# Tuning a nanobody against an EthD family reductase

The target is an EthD family reductase from Actinomycetota, possibly a single domain of the full protein. Its binding site is a mostly helical surface where charged side chains lie beside hydrophobic ones from nearby strands and loops.

Target sequence: MSKEPQTFAKWVVIWNLPPDTDVEAWEEWYWGHHVPLAIKMPGQVKYTVSKVEHVMYGAGYYRIAEQFFPDMDTLLASINSPEGKAVADDAGEFVVDLQLLASVETDVALDN

The binder is a nanobody, a single antibody domain with three binding loops, CDR1 to CDR3.

Starting design: EVQLVESGGGLVQAGGSLRLSCVASGIFYGFLKMAWYRQPPGNERDWVATIASRTIKYADSVKGRFTVSRDNAKNTLYLQMNSLEPEDTATYYCWDTFREIWGQGTLVTVSS

Computed backbone of the complex, before any changes:
Amino acid sequence: MSKEPQTFAKWVVIWNLPPDTDVEAWEEWYWGHHVPLAIKMPGQVKYTVSKVEHVMYGAGYYRIAEQFFPDMDTLLASINSPEGKAVADDAGEFVVDLQLLASVETDVALDN
Amino acid sequence: EVQLVESGGGLVQAGGSLRLSCVASGIFYGFLKMAWYRQPPGNERDWVATIASRTIKYADSVKGRFTVSRDNAKNTLYLQMNSLEPEDTATYYCWDTFREIWGQGTLVTVSS
């Protein structure tokens, strides 16, 4: 019995570190302060952060954060909530090359 | 799209006070890094203040007299201007550093 494709809304945040950033201090702030704020954003059903280990081609980024929501309305309400605004306000001087994307994600079934 | 709208300008006597507002609207994540600029009649825009996560900086000419603050719940940035001088006469603009957008400006006139 096949299942219908599931779709989600995904908030994607991609960035680099400012020049001359103390990376160890930045990571301590990120995990100790910023991530706890982001966890509080309402409506998310999954939250992942990654660190870019290799740039294979093109412009490089330092980290990617992804937050998953049941639908786009829930995503938009979350980023505009007091919690979402607090996350944005916390990041301003600690990142550069910031990319903010709200996307629709569809699970693609893999062949077994 | 995000729009910035300044308000609160007007005519005020030297020594007086005025509070300017900058309201953001549209699909808006929150304030990341914002600034106030001013353009005196017949001159270029001059930097006044910048506000980010933990840092607020002021131009020497306004330090101690002007205060920047923000109200995340209202998507509003404020500029409190005290001890106004005729040299403060200008159109005041808010600037979103990451989105690179200006507000429309609000005129402040300080009379002798």

Residues are numbered sequentially along each chain, not by an antibody scheme. All structures and binding outcomes here are computed, and none is measured.

## 1. Y29F

Is Y29F, in CDR1, predicted to weaken or strengthen binding?

Result: It weakens predicted binding, so the starting design stays. The binder's Tyr29 rests against the target's Trp11, Ile79, Ala88 and Leu100. Phenylalanine keeps the ring and drops only the hydroxyl, yet the mutant has no reliable placement on the target. The contacts do not explain this.

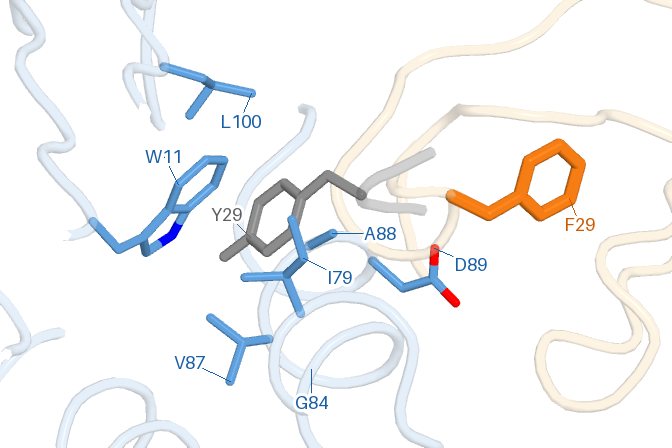
Y29F laid onto the earlier pose near the target's Trp11, Ile79 and Leu100, with the old side chain gray, the new one orange and target residues blue. Throughout, dashed lines are the polar contacts of just the one model drawn; a bond that most other predictions lack is treated as absent in the text.

## 2. F98W

How does predicted affinity change with F98W, in CDR3?

Result: Predicted affinity falls. The binder's Phe98 lies against the target's Gly92, Val95 and Leu98, but with tryptophan the complex becomes uncertain. The larger double ring may not fit so close to the target's backbone.

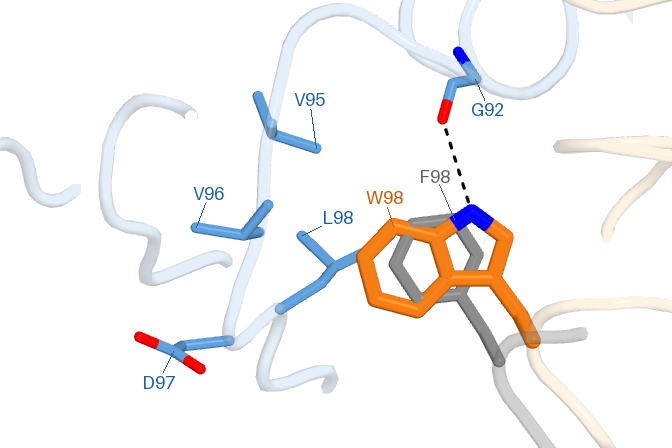
F98W beside the target's Gly92, Val95 and Leu98.

## 3. G30T

Does G30T, in CDR1, make the modelled binder stickier?

Result: No, it is predicted to be less sticky. The binder's Gly30 only grazes the target's Lys85 and Ala88, and the mutant finds no dependable pose. Glycine allows backbone angles that branched threonine resists, so the swap may disturb the loop's shape.

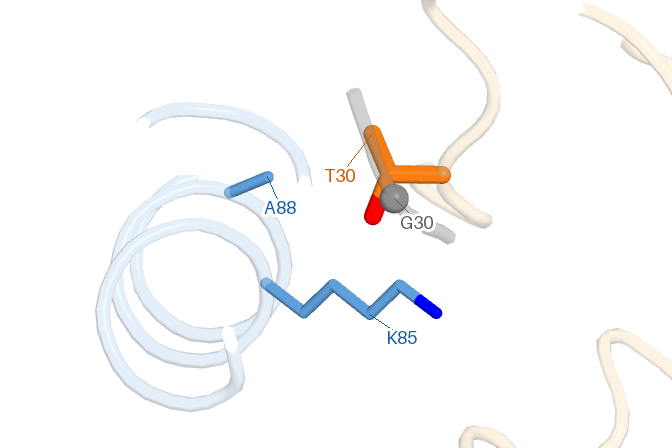
G30T near the target's Lys85 and Ala88.

## 4. S53L

Is S53L, in CDR2, expected to strengthen binding?

Result: No, it is expected to weaken it. The binder's Ser53 hydrogen-bonds to the target's backbone at Asp89, Asp90, Gly92 and Glu93. With leucine, no clear binding arrangement emerges. A hydrocarbon side chain donates no hydrogen bonds and probably leaves this polar patch short of partners.

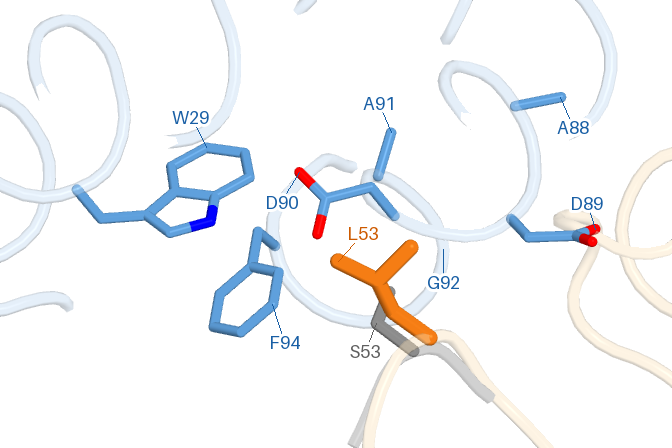
S53L laid onto the earlier pose near the target's Asp89, Asp90 and Gly92.

## 5. K33N

What does K33N, in CDR1, do to predicted recognition of the target?

Result: Predicted recognition suffers. The binder's Lys33 just brushes the target's Gly92, yet the asparagine mutant cannot be placed with confidence. Losing a positive charge near an acidic surface could matter, but so faint a contact leaves the cause open.

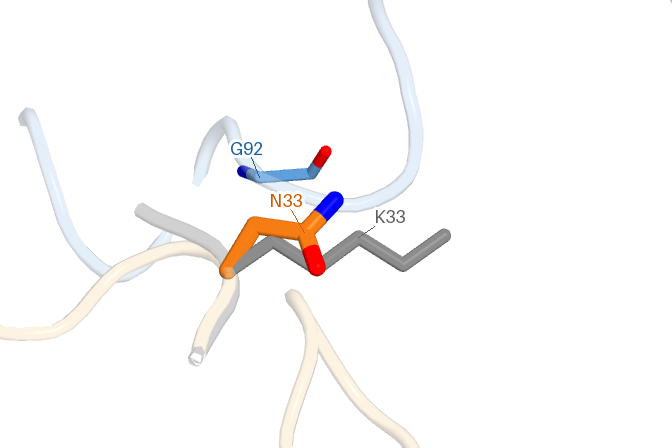
K33N laid onto the earlier pose beside the target's Gly92.

## 6. F31P and L32Q

Do the CDR1 swaps F31P and L32Q weaken or strengthen modelled binding?

Result: They weaken it in the prediction. The binder's Phe31 skims the target's Ala88 and Asp89, while its Leu32 nestles against the target's Ala88 and Leu98. The mutant's position is unresolved. Proline restricts the backbone and glutamine brings a polar group to a hydrophobic contact, so either could be responsible.

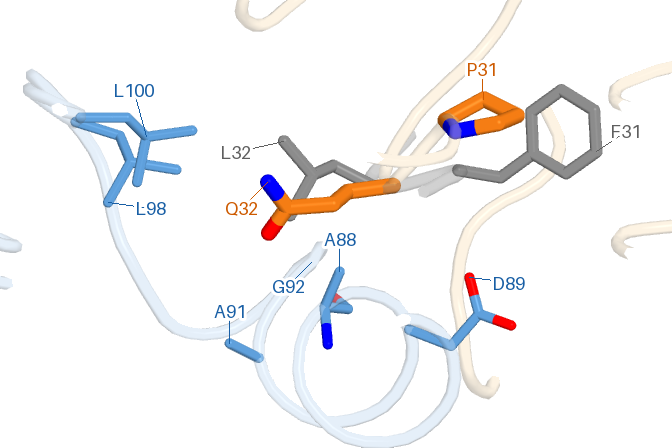
F31P and L32Q near the target's Ala88, Asp89 and Leu98.

## 7. L32Y

What happens to predicted affinity with L32Y?

Result: Predicted affinity drops. The binder's leucine suits the target's nonpolar Ala88 and Leu98, whereas tyrosine yields no trustworthy complex. Its longer, rigid side chain may be hard to accommodate between them.

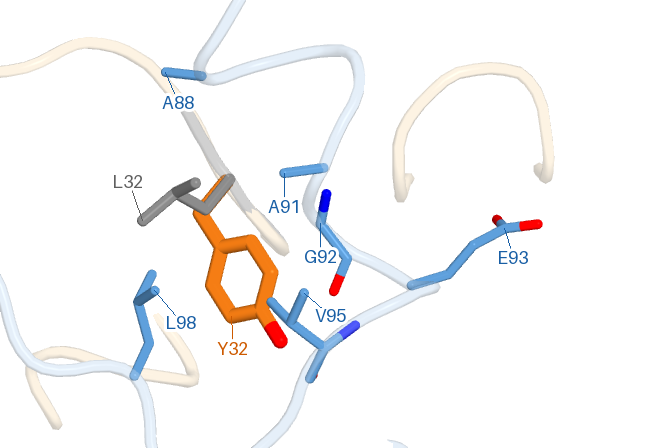
L32Y laid onto the earlier pose near the target's Ala88, Gly92 and Leu98.

## 8. L32W

Does L32W make the binder stickier in the prediction?

Result: No, the modelled binder is less sticky. Tryptophan offers the target's Ala88 and Leu98 more hydrophobic surface than leucine does, but the docking again becomes doubtful. Together with the tyrosine mutant, this suggests limited room for a large ring.

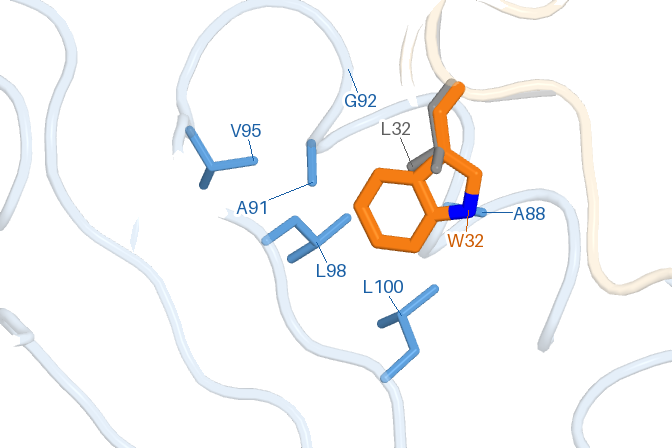
L32W among the target's Ala88, Val95 and Leu98.

## 9. Y29F and F31K

Are Y29F and F31K together expected to strengthen binding?

Result: No, predicted binding is weaker. The binder's Tyr29 loses its hydroxyl beside the target's Trp11 and Ile79, and lysine replaces its Phe31 near the target's Asp89. That could pair opposite charges, but no convincing pose appears. Y29F already fares worse alone, so the lysine's own effect is unclear.

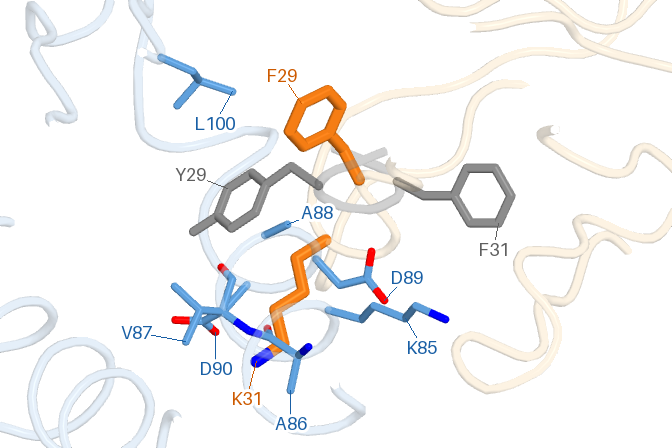
Y29F and F31K laid onto the earlier pose near the target's Ala88, Asp89 and Leu100.

## 10. S53F

How does S53F affect modelled recognition of the target?

Result: Modelled recognition declines. Phenylalanine cannot reproduce the hydrogen bonds from the binder's Ser53 to the target's backbone around Asp90, and the mutant has no settled position. As with leucine, a nonpolar side chain seems mismatched to this acidic stretch.

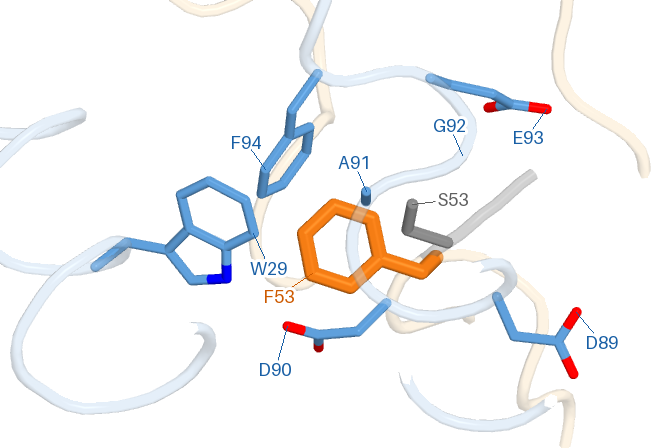
S53F near the target's Asp89, Asp90, Glu93 and Phe94.

## 11. L32R and A52D

Are L32R in CDR1 and A52D in CDR2 predicted to weaken or strengthen binding?

Result: They weaken predicted binding, and the starting design remains the best design so far. Arginine puts a charge where the binder's Leu32 meets the target's Ala88 and Leu98. Aspartate replaces the binder's Ala52 next to the target's Glu93, inviting repulsion. The complex is poorly defined, and neither swap can be singled out.

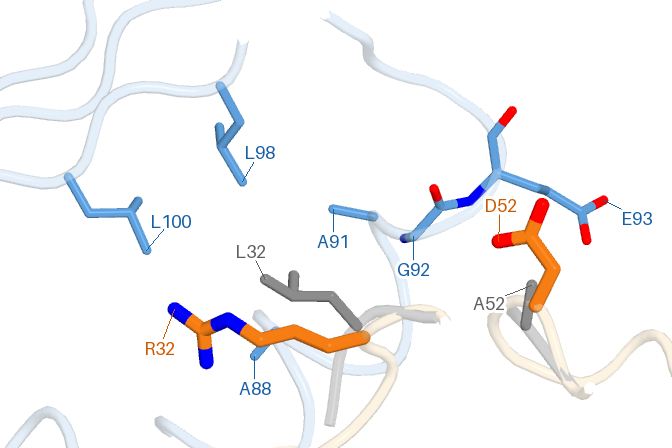
L32R and A52D laid onto the earlier pose near the target's Ala88, Glu93 and Leu98.

## 12. F98H

How does predicted affinity respond to F98H?

Result: Predicted affinity rises, and this mutant becomes the best design so far. Like the phenylalanine it replaces, the binder's His98 lies against the target's Val95 and Leu98, but it also hydrogen-bonds to the backbone of the target's Gly92. The binder's Leu32 gains contact with that glycine too.

Given the tryptophan result, this spot seems to suit a compact ring that can make a polar contact while covering the hydrophobic neighbours.

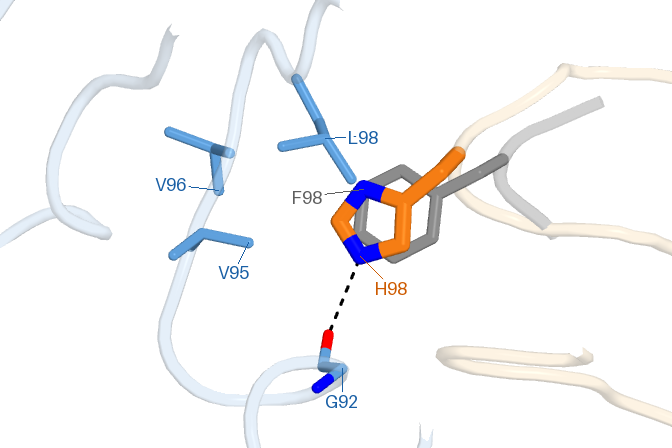
F98H beside the target's Gly92, Val95 and Leu98.

## 13. Y29P and S53K

Do Y29P and S53K, added to F98H, make the modelled binder stickier?

Result: Yes, it is predicted to be far stickier, and this mutant is now the best design so far. In CDR2, Lys53 trades serine's hydrogen bonds to the target's backbone for a salt bridge with the target's Asp90, and also lies against its Asp89. Lysine is long but charged, which suggests that leucine and phenylalanine suffer here from more than size.

In CDR1, Pro29 gives up tyrosine's hydrophobic contacts and only brushes the target's Asn80. The binder's Phe28 takes up contact with the target's Ile79 and Leu100, and the backbone of its Ile27 hydrogen-bonds to the target's Asn80. The binder's Leu32 loses touch with the target's Leu98. Proline may reshape the loop so that a neighbour inherits tyrosine's role, but the swaps arrive together and neither can take the credit alone.

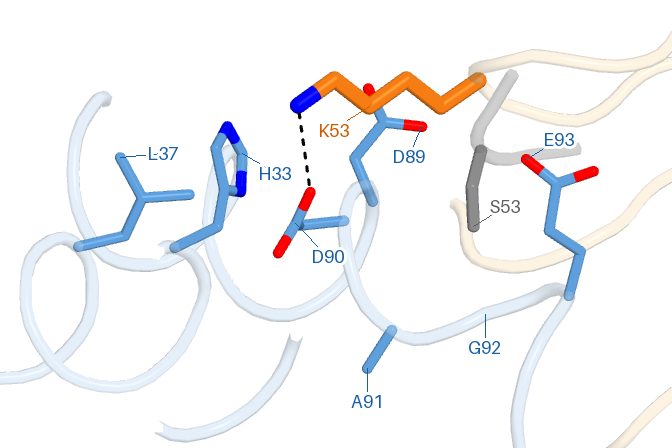
S53K near the target's His33, Asp89, Asp90 and Glu93.

## 14. P29V

Is P29V expected to strengthen binding?

Result: No, it is expected to weaken it greatly. The binder's Pro29 hardly meets the target's Asn80, yet with valine the binding arrangement is no longer clear. Valine is similar in size but lacks the ring that restrains the backbone, so proline's value in this design probably lies in shaping CDR1.

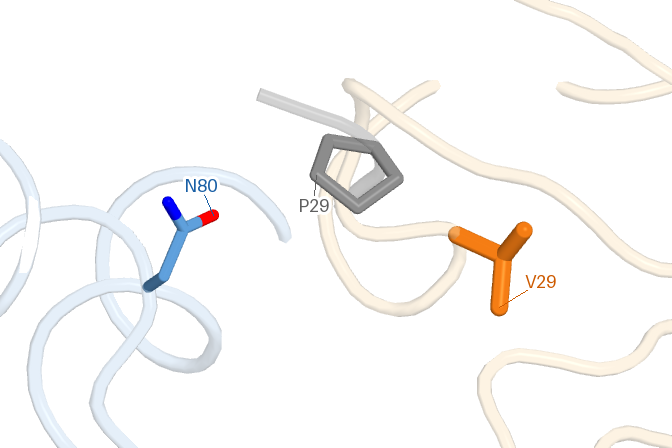
P29V laid onto the earlier pose beside the target's Asn80.

## 15. P29V and L32A

What do P29V and L32A together do to predicted recognition?

Result: Predicted recognition suffers badly. Besides removing the binder's proline near the target's Asn80, the pair shortens its Leu32, which sits against the target's Ala88 and Gly92. No reliable complex emerges. P29V alone causes a large loss, so alanine's contribution cannot be read from this mutant.

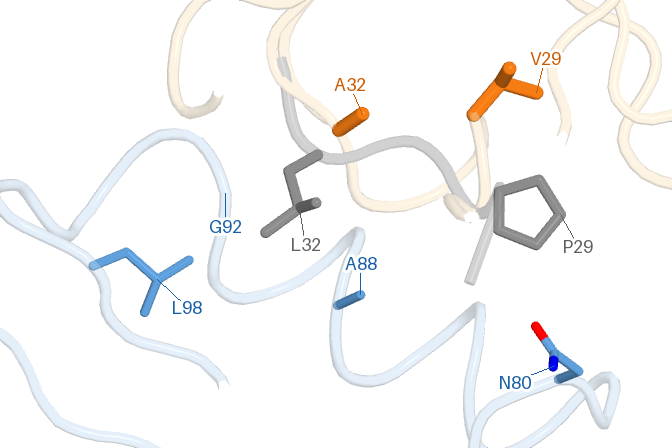
P29V and L32A laid onto the earlier pose near the target's Asn80, Ala88 and Gly92.

## 16. F28M

Does F28M, in CDR1, weaken or strengthen modelled binding?

Result: It weakens modelled binding sharply. The binder's Phe28 covers the target's Trp11, Ile79 and Leu100, whereas methionine holds no lasting contact. The backbone hydrogen bond from the binder's Ile27 to the target's Asn80 disappears as well. Both side chains are hydrophobic, but the flat, rigid ring appears to anchor the loop in a way flexible methionine does not.

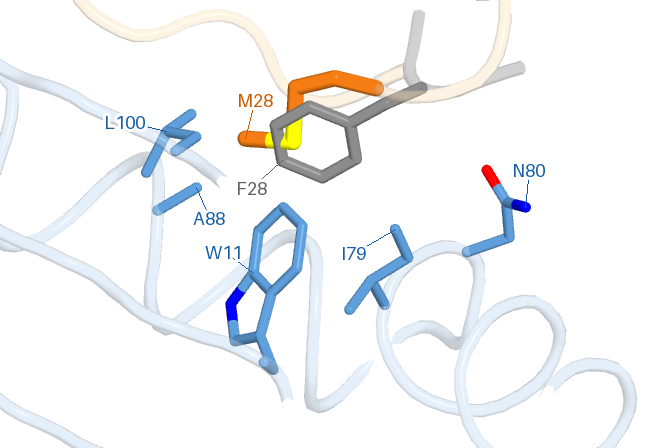
F28M near the target's Trp11, Ile79, Asn80 and Leu100.

## 17. I27H

How does predicted affinity change with I27H, in CDR1?

Result: Predicted affinity falls steeply. The binder's His27 touches the target's Leu76 and keeps the backbone hydrogen bond to its Asn80, just as isoleucine does. The contacts therefore do not explain the loss, although polar histidine may be a poorer partner for leucine.

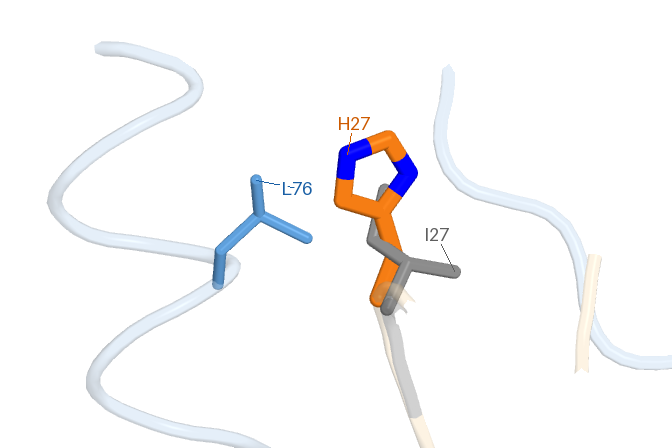
I27H beside the target's Leu76.

## What this target wants from a binder

The best design overall is mutant 13, carrying Y29P, S53K and F98H. It is predicted to bind far better than the starting design, and its modelled interface is confident.

Final design: EVQLVESGGGLVQAGGSLRLSCVASGIFPGFLKMAWYRQPPGNERDWVATIAKRTIKYADSVKGRFTVSRDNAKNTLYLQMNSLEPEDTATYYCWDTHREIWGQGTLVTVSS

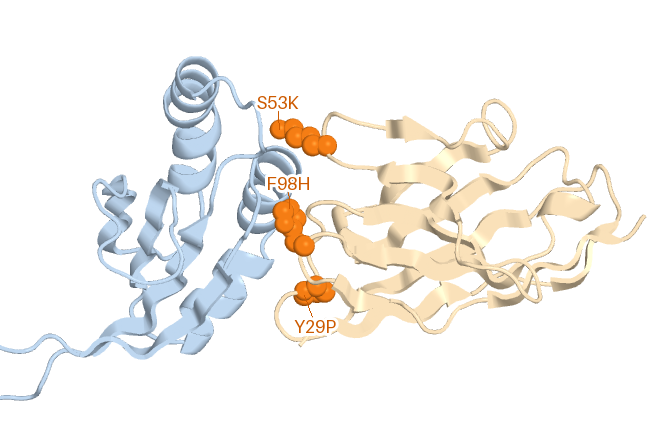
The whole final complex, with the target pale blue, the binder pale orange and side chains that differ from the start as orange spheres.

On the hydrophobic side of the site, the predictions favor an aromatic ring over the target's Trp11, Ile79 and Leu100, supplied by the binder's Phe28 with Pro29 apparently shaping the loop. They favor aliphatic side chains on either side: the binder's Ile27 against the target's Leu76, and its Leu32 against the target's Ala88 and Gly92. In CDR3, compact His98 combines a hydrogen bond to the target's Gly92 with cover for its Val95 and Leu98.

On the acidic side, the predictions favor positive charges and hydrogen-bond donors. The binder's Lys53 pairs with the target's Asp90, its Arg54 with Asp90 and Glu93, and its framework Arg70 with Asp89. The binder's Thr55 hydrogen-bonds to the target's Glu93, and its framework Asn72, Ala73 and Asn75 to the target's Lys85. Of these binder positions, only 53 is varied here.

The predictions disfavor nonpolar side chains at binder position 53, large rings at 32 and tryptophan at 98. In the final CDR1, they also disfavor histidine at 27, methionine at 28 and valine at 29. Swaps at the binder's Gly30, Lys33 and Pro29 show that even a residue with little target contact can be costly to replace.